Interviewer: The target is bacterial NADH-quinone oxidoreductase subunit F, or possibly one domain of it: MQKEKTQTITIKVCMGSSCFARGNAANLDYIENFVKENGLDAKIEVIGSRCENNCAVGPNVIINGENCESASPVRLEAILKKYL

The starting minibinder is: SHISKSIIKVMIEEIIDHLKKIGDPQADELIDALQDLLDNIDDIDAEDLEIKLTEDEKKVKELAKDDDVNTDDIKFILAYLSTARRILRRRRKS

Predicted structure:
Amino acid sequence: MQKEKTQTITIKVCMGSSCFARGNAANLDYIENFVKENGLDAKIEVIGSRCENNCAVGPNVIINGENCESASPVRLEAILKKYL
Amino acid sequence: SHISKSIIKVMIEEIIDHLKKIGDPQADELIDALQDLLDNIDDIDAEDLEIKLTEDEKKVKELAKDDDVNTDDIKFILAYLSTARRILRRRRKS
């Protein structure tokens, strides 16, 4: 029997105009839907952030402190499965 | 959901910033309305919030008819509004 270390996981989505236009609108919609559909509101906190220095390499999505390079719904799905 | 309100607050802040960049006097009325919405957002349910944002979207589209208004700022504002409304609608489903 595995004892999970329970803590809120923070997903930070860069909501500056460049990241939002490059795909983070779709990424945010995917993440929010994933959290709702799987009942993860208590485990996953989704926050928005204003522009942070790396907009040129965006779209920036940071999951539990790690940047998801070239974030897309496909890549996010692979990462988010870990929290089911 | 508290998740939706946190995200919606940031979107409204971004919208206000873009409206300020437009600088048009007609945008000032929208800024005031959006600031009031931010100030009261914790007391507004998702259905009423969606309705208010839909009204704001209509006003943004009217503002977009002005030839002097920057189309890039309008596009960003509409993208934020569309996304916010979609999230709120998802959370309304029972």
């Amino acid at each position: 029997m595995q004892k999970e270390k329970t803590q809120t996981i923070t997903i930070k989505v860069c909501m500056g105009s460049s990241c939002f236009a490059r795909g983070n609108a779709a990424n945010l919609d995917y993440i929010e839907n994933f959290v709702k559909e799987n009942g993860l509101d208590a485990k996953i906190e989704v926050i928005g952030s204003r522009c942070e220095n790396n907009c040129a390499v965006g779209p920036n999505v940071i999951i539990n402190g790690e940047n998801c390079e070239s974030a897309s719904p496909v890549r996010l799905e692979a990462i988010l499965k870990k929290y089911l | 959901s508290h998740i939706s309100k946190s995200i919606i607050k940031v979107m409204i802040e971004e919208i206000i910033d873009h409206l300020k960049k437009i600088g048009d006097p007609q945008a000032d009325e929208l800024i005031d309305a959006l600031q009031d919405l931010l100030d009261n957002i914790d007391d507004i349910d998702a259905e009423d919030l969606e309705i208010k944002l839909t009204e704001d979207e209509k006003k943004v589209k009217e503002l977009a008819k002005d030839d002097d208004v920057n189309t890039d700022d309008i596009k960003f504002i509409l993208a934020y509004l569309s996304t916010a409304r979609r999230i709120l609608r998802r959370r309304r489903k029972s």

Designer: Structures and outcomes here are computed rather than measured, with each mutation's effect inferred from the predicted interface.

Interviewer: What happens with S4T and I87F in the binder?

Designer: The variant performs on par with the start in silico, so neither is kept. Position 4, in a loop, only grazes target E32 either way. On helix 4, I87 rests against target L28 and E32, while the phenylalanine meets L28 and D29. Nearby, binder R90 stops leaning on target N33 and K36, so the ring seems to rearrange contacts without improving the fit.

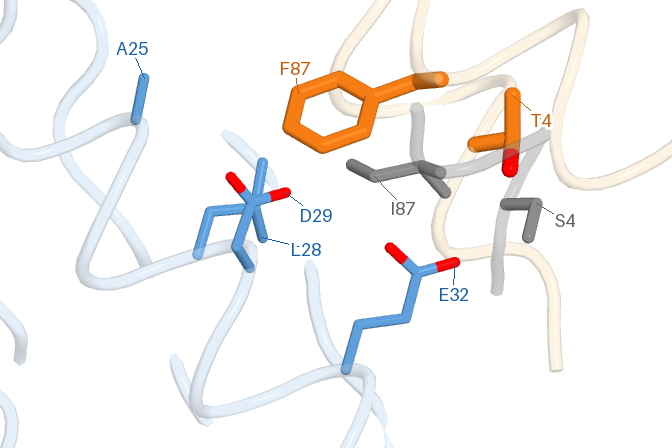
I87F and S4T by target A25, L28, D29 and E32, with old side chains gray, new ones orange and target residues blue. The close-ups each come from a single predicted structure, whose polar contacts are dashed; the description keeps to bonds found in a majority of the models.

Interviewer: What about S6W, I7L and Y80Q?

Designer: Together they underperform in silico and are dropped. On helix 1, W6 reaches target I47, while L7 keeps L28 and I47 but loses V46. On helix 4, Y80 lies against target F20 and hydrogen-bonds to the backbone of M15 and S17. Glutamine keeps F20 and M15 but gives up the S17 bond, as does binder H18. Weaker anchoring there could explain the result, though no mutation is tested alone.

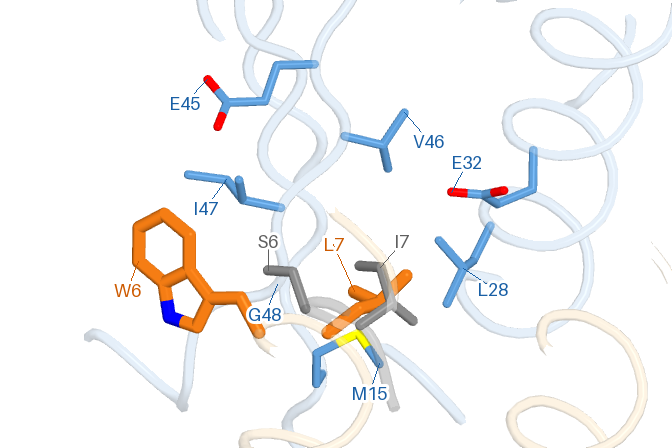
I7L and S6W near target M15, L28, E32 and E45 through G48.

Interviewer: And V10I, M11I and E13R, all on helix 1?

Designer: In silico they make no real difference, and the start remains the working design. I10 adds target S49 to valine's contacts with M15 and G48. The shorter, branched I11 keeps target M15 but loses F20, and R13 forfeits glutamate's salt bridge to target R50. Gains and losses may be cancelling out.

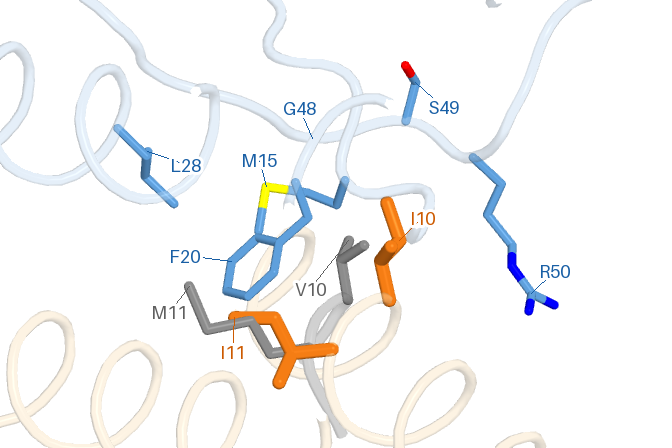
V10I and M11I by target M15, F20, L28, G48, S49 and R50.

Interviewer: What does A79L do?

Designer: It outperforms the start in silico and becomes the working design. Alanine, on helix 4, hardly reaches target F20, whereas leucine settles against F20, A21 and A25. Binder F76 also picks up target A21. This is the sole mutation, so it earns the credit, probably because leucine covers a hydrophobic patch that a methyl group leaves open.

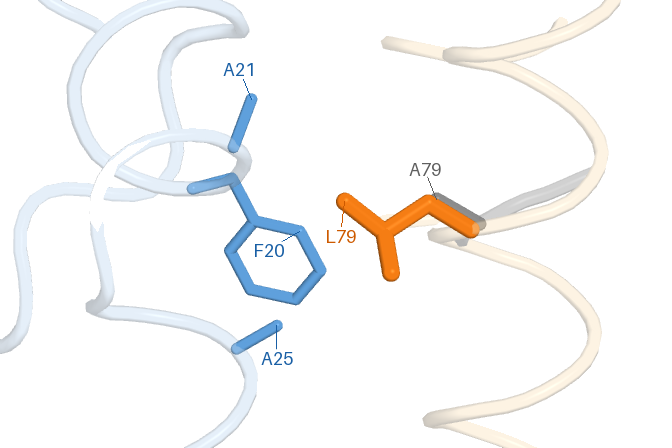
A79L facing target F20, A21 and A25.

Interviewer: How does D72T fare?

Designer: The variant matches the working design in silico and is not adopted. Neither residue at this helix 4 position makes lasting contact with the target, which fits the indifference to losing the charge.

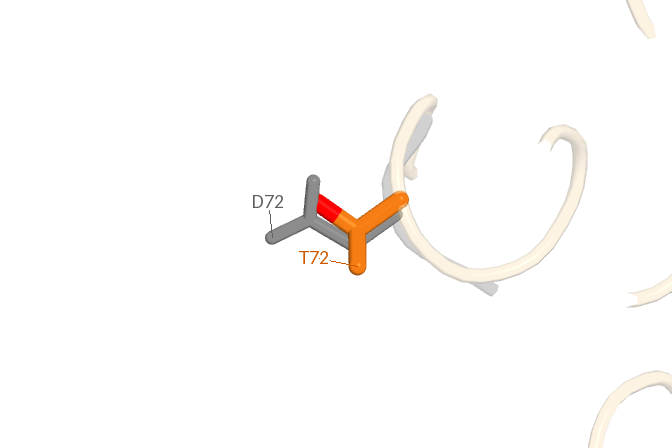
D72T, with no target residue close enough to be drawn.

Interviewer: What comes of I7L with S94Q?

Designer: The pair comes out level in silico, so the working design stands. Leucine retains target L28, V46 and I47, trading M15 for E32, which looks like an even exchange between similar hydrophobic side chains. At the binder's C-terminus, glutamine loses only serine's faint brush with target K36.

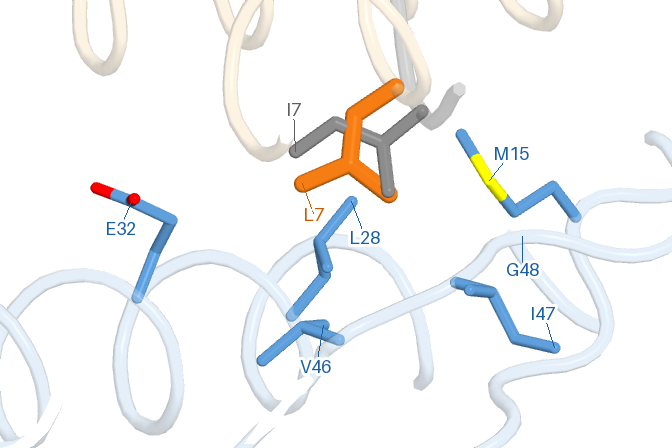
I7L among target M15, L28, E32, V46, I47 and G48.

Interviewer: And R86F?

Designer: That one underperforms in silico and is discarded. R86, on helix 4, lies against target D29, which phenylalanine scarcely reaches. A flexible, positive side chain suits an exposed aspartate, and a rigid nonpolar ring probably offers it little.

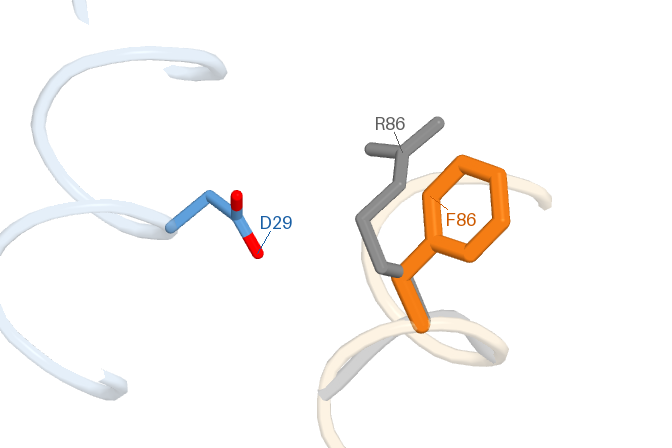
R86F beside target D29.

Interviewer: What about L79Y together with R91L?

Designer: The variant underperforms the working design in silico, so L79 and R91 stay. Tyrosine touches the same target residues as leucine: F20, A21 and A25. At the end of helix 4, L91 loses arginine's salt bridges to target E32 and D41 and most of its contact with K36. Binder R86 gains a bridge to target D29, while R90 swaps its hydrogen bond to N33 for a backbone one with K36. I suspect the lost bridges, but tyrosine's bulk could also contribute.

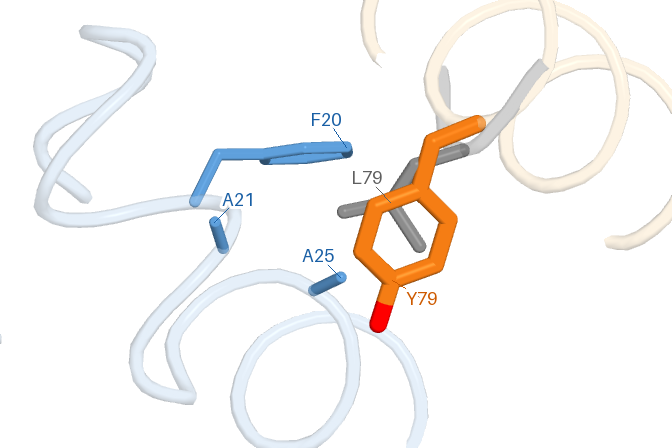
L79Y against target F20, A21 and A25.

Interviewer: What is the result for V10Y?

Designer: Tyrosine underperforms valine in silico and is not kept. It retains target M15 and G48 and adds S49, while binder M11 gains target F20 and Y80 a hydrogen bond to S17. The contacts don't explain the decline. Perhaps a large ring with a polar tip sits awkwardly so close to the target's strand.

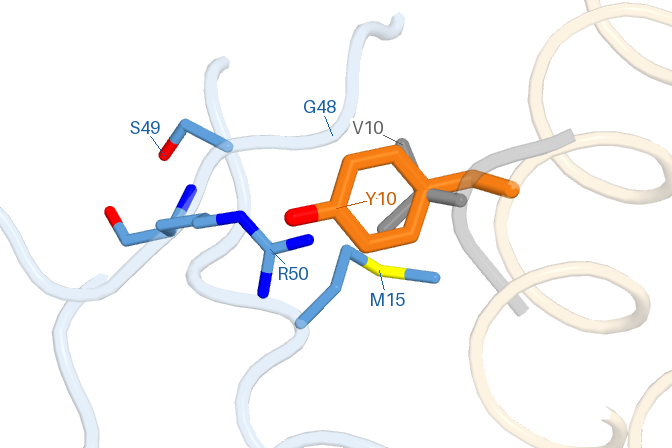
V10Y by target M15, G48, S49 and R50.

Interviewer: And E13S?

Designer: Performance in silico is essentially unchanged, and E13 stays. In this working design the glutamate only skims target R50, as does serine, so there seems little to lose.

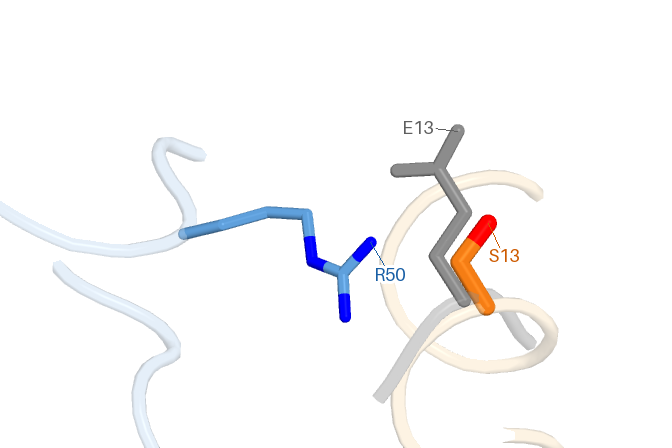
E13S near target R50.

Interviewer: How do H2Y, E14D and D17A turn out?

Designer: They underperform in silico, and none carries forward. Y2 loses histidine's marginal contact with target D41. On helix 1, the shorter D14 still forms a salt bridge with target R50, but alanine removes the one made by D17. Less negative charge around R50 is a plausible cause, though the mutations can't be separated.

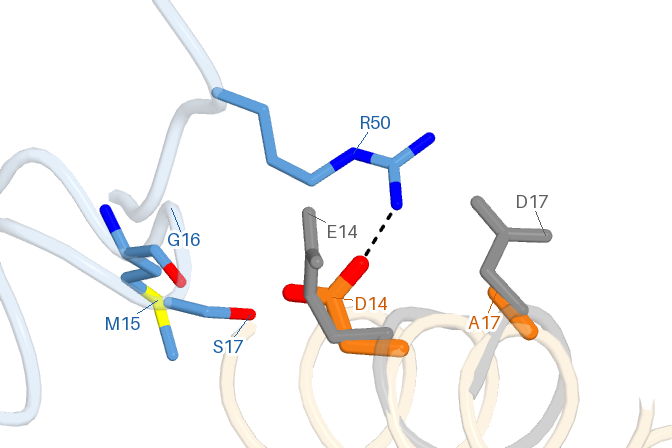
E14D and D17A by target M15, G16, S17 and R50.

Interviewer: What happens with I3Y and V10I?

Designer: This variant outperforms the working design in silico and replaces it. Position 3, in the N-terminal loop, has no stable target contact before or after. I10 keeps target M15 and G48 and extends to R50, so one extra carbon may fill the space better without tyrosine's bulk. Binder M11 gains target F20 and Y80 bonds to S17, but that also happens in variants that underperform. V10I brings no net gain in its earlier combination, so the credit belongs to the pair.

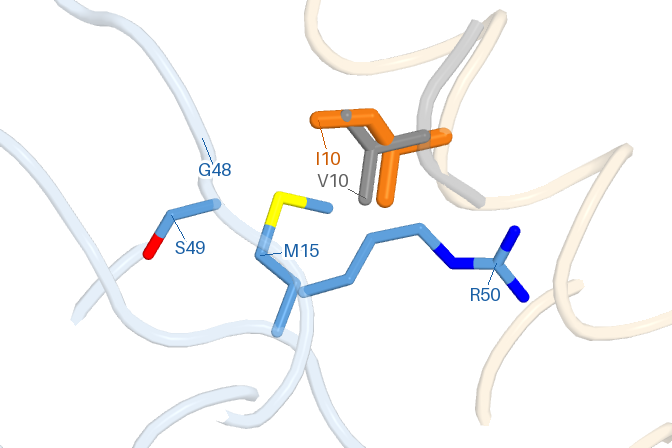
V10I by target M15, G48, S49 and R50.

Interviewer: What about I7L, K58R and F76M?

Designer: The combination outperforms in silico, and all three join the working design. L7 holds target M15, L28 and I47 but releases V46. Position 58, on helix 3, stays clear of the target, and on helix 4, M76 touches target S17 and A21 just as phenylalanine does. Binder R90 regains target K36, while L79 loses A21 and Y80 a bond to S17. These contacts don't account for the gain. Flexible methionine might fit more comfortably, but no variant isolates it.

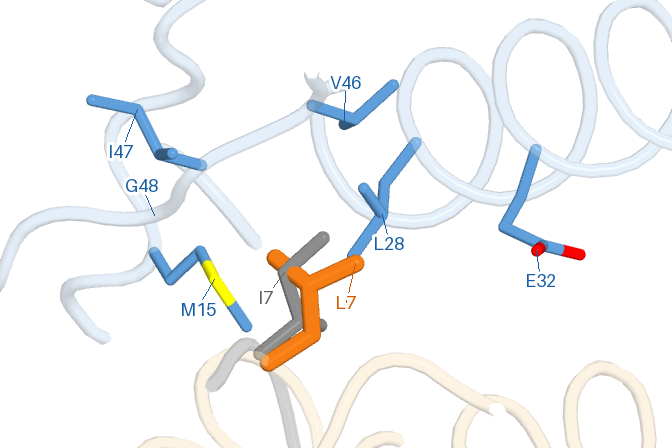
I7L among target M15, L28, E32, V46, I47 and G48.

Interviewer: And N70S, I87L and R92I?

Designer: The result is a tie in silico, so they are left out. Loop positions 70 and 92 don't engage the target. L87 covers target L28 and E32 like isoleucine, suggesting that either aliphatic shape serves. Binder R90 loses a salt bridge to E32 at no evident net cost.

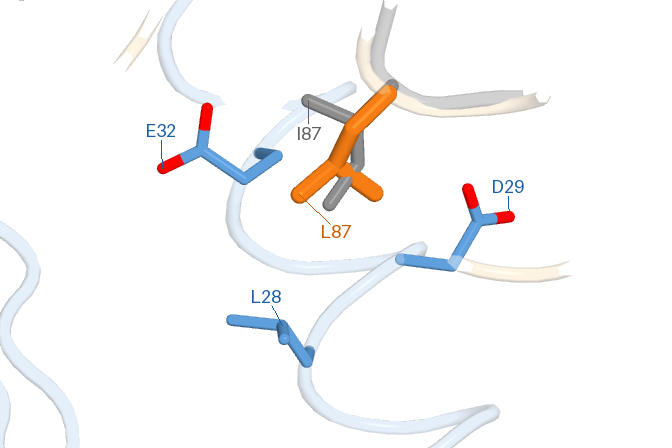
I87L by target L28, D29 and E32.

Interviewer: What do S4M, I31A and K59R do?

Designer: They neither outperform nor underperform in silico, and the working design is retained. M4 loses serine's slight touch on target V46, while positions 31 and 59, on helices 2 and 3, make no lasting target contact. Binder Y3 now meets target V46 and hydrogen-bonds to D41, but L7 loses I47, possibly an even trade.

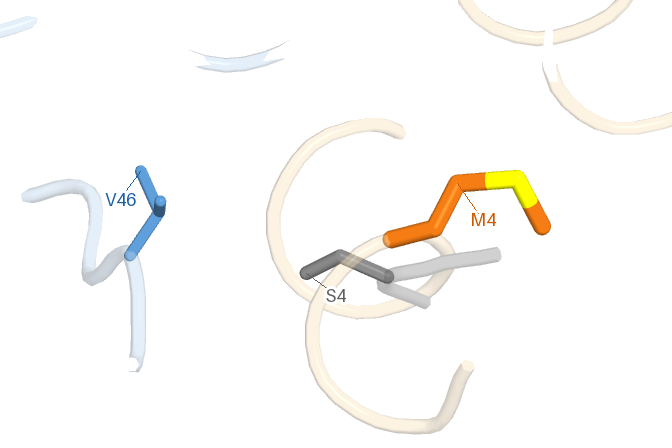
S4M near target V46.

Interviewer: How about I10V, M11R and H18A?

Designer: The variant underperforms by a wide margin in silico and is rejected. The prediction no longer places the binder reliably, so new contacts can't be read. In the working design, I10 touches target M15, G48 and R50, M11 lies against M15 and F20, and H18 hydrogen-bonds to S17. Earlier designs tolerate V10, so I suspect the charge placed against a hydrophobic patch at 11, perhaps compounded by removing the histidine.

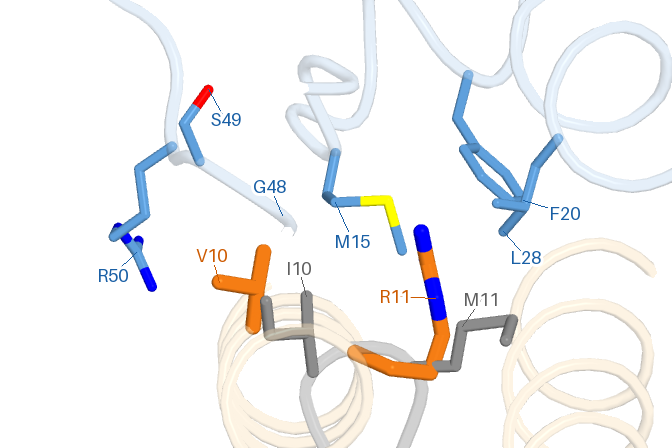
I10V and M11R with target M15, F20, L28, G48, S49 and R50.

Interviewer: And I22L, D43E and R92I?

Designer: They perform much like the working design in silico and are not taken up. These positions, on helix 1, helix 2 and the C-terminal loop, lack persistent target contacts before and after, consistent with the flat result.

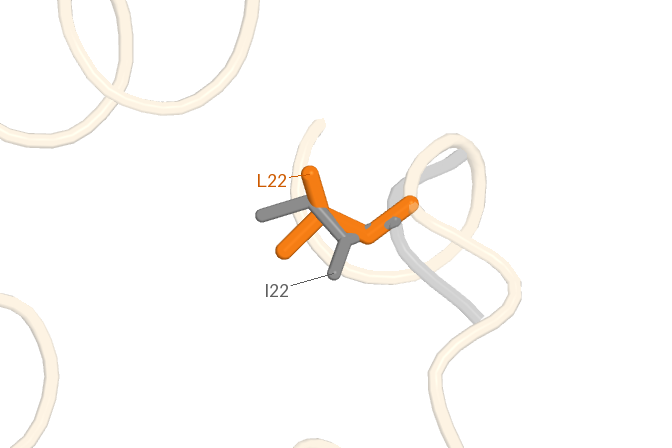
I22L, with no target residue close enough to be drawn.

Interviewer: Which design is best overall?

Designer: The one carrying I3Y, I7L, V10I, K58R, F76M and A79L. It far outperforms the start in silico, with a confidently predicted interface. Its sequence is: SHYSKSLIKIMIEEIIDHLKKIGDPQADELIDALQDLLDNIDDIDAEDLEIKLTEDERKVKELAKDDDVNTDDIKMILLYLSTARRILRRRRKS

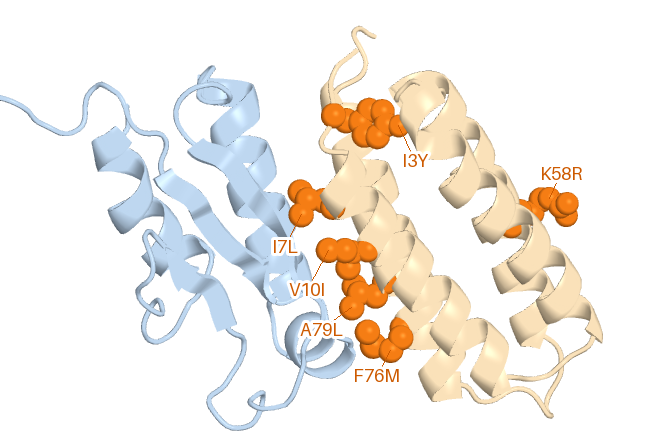
The whole final complex, with the target pale blue, the binder pale orange and side chains that differ from the start as orange spheres.

Interviewer: What does this target want from a binder?

Designer: The predictions favor hydrophobic side chains from helices 1 and 4 over target M15, F20, A21, A25, L28 and I47. The clearest case is leucine at binder position 79. Around it, they favor leucine or isoleucine at 7 and 87, a compact branched residue at 10, and methionine at 11 and perhaps 76. Binder T83 and Y80 also cover target F20, while Y80 and H18 supply hydrogen bonds along the stretch from target M15 to S17.

At the edges, they favor complementary charge: acidic binder residues at 14 and 17 for target R50, with 13 more forgiving, and arginines at 86, 90 and 91 for target D29, E32 and D41. They argue against aromatic replacements like Y10 and F86 and, less directly, against a charge at 11, losing the tyrosine at 80, or stripping the charges at 17 and 91. Added contacts alone do not guarantee better predicted binding.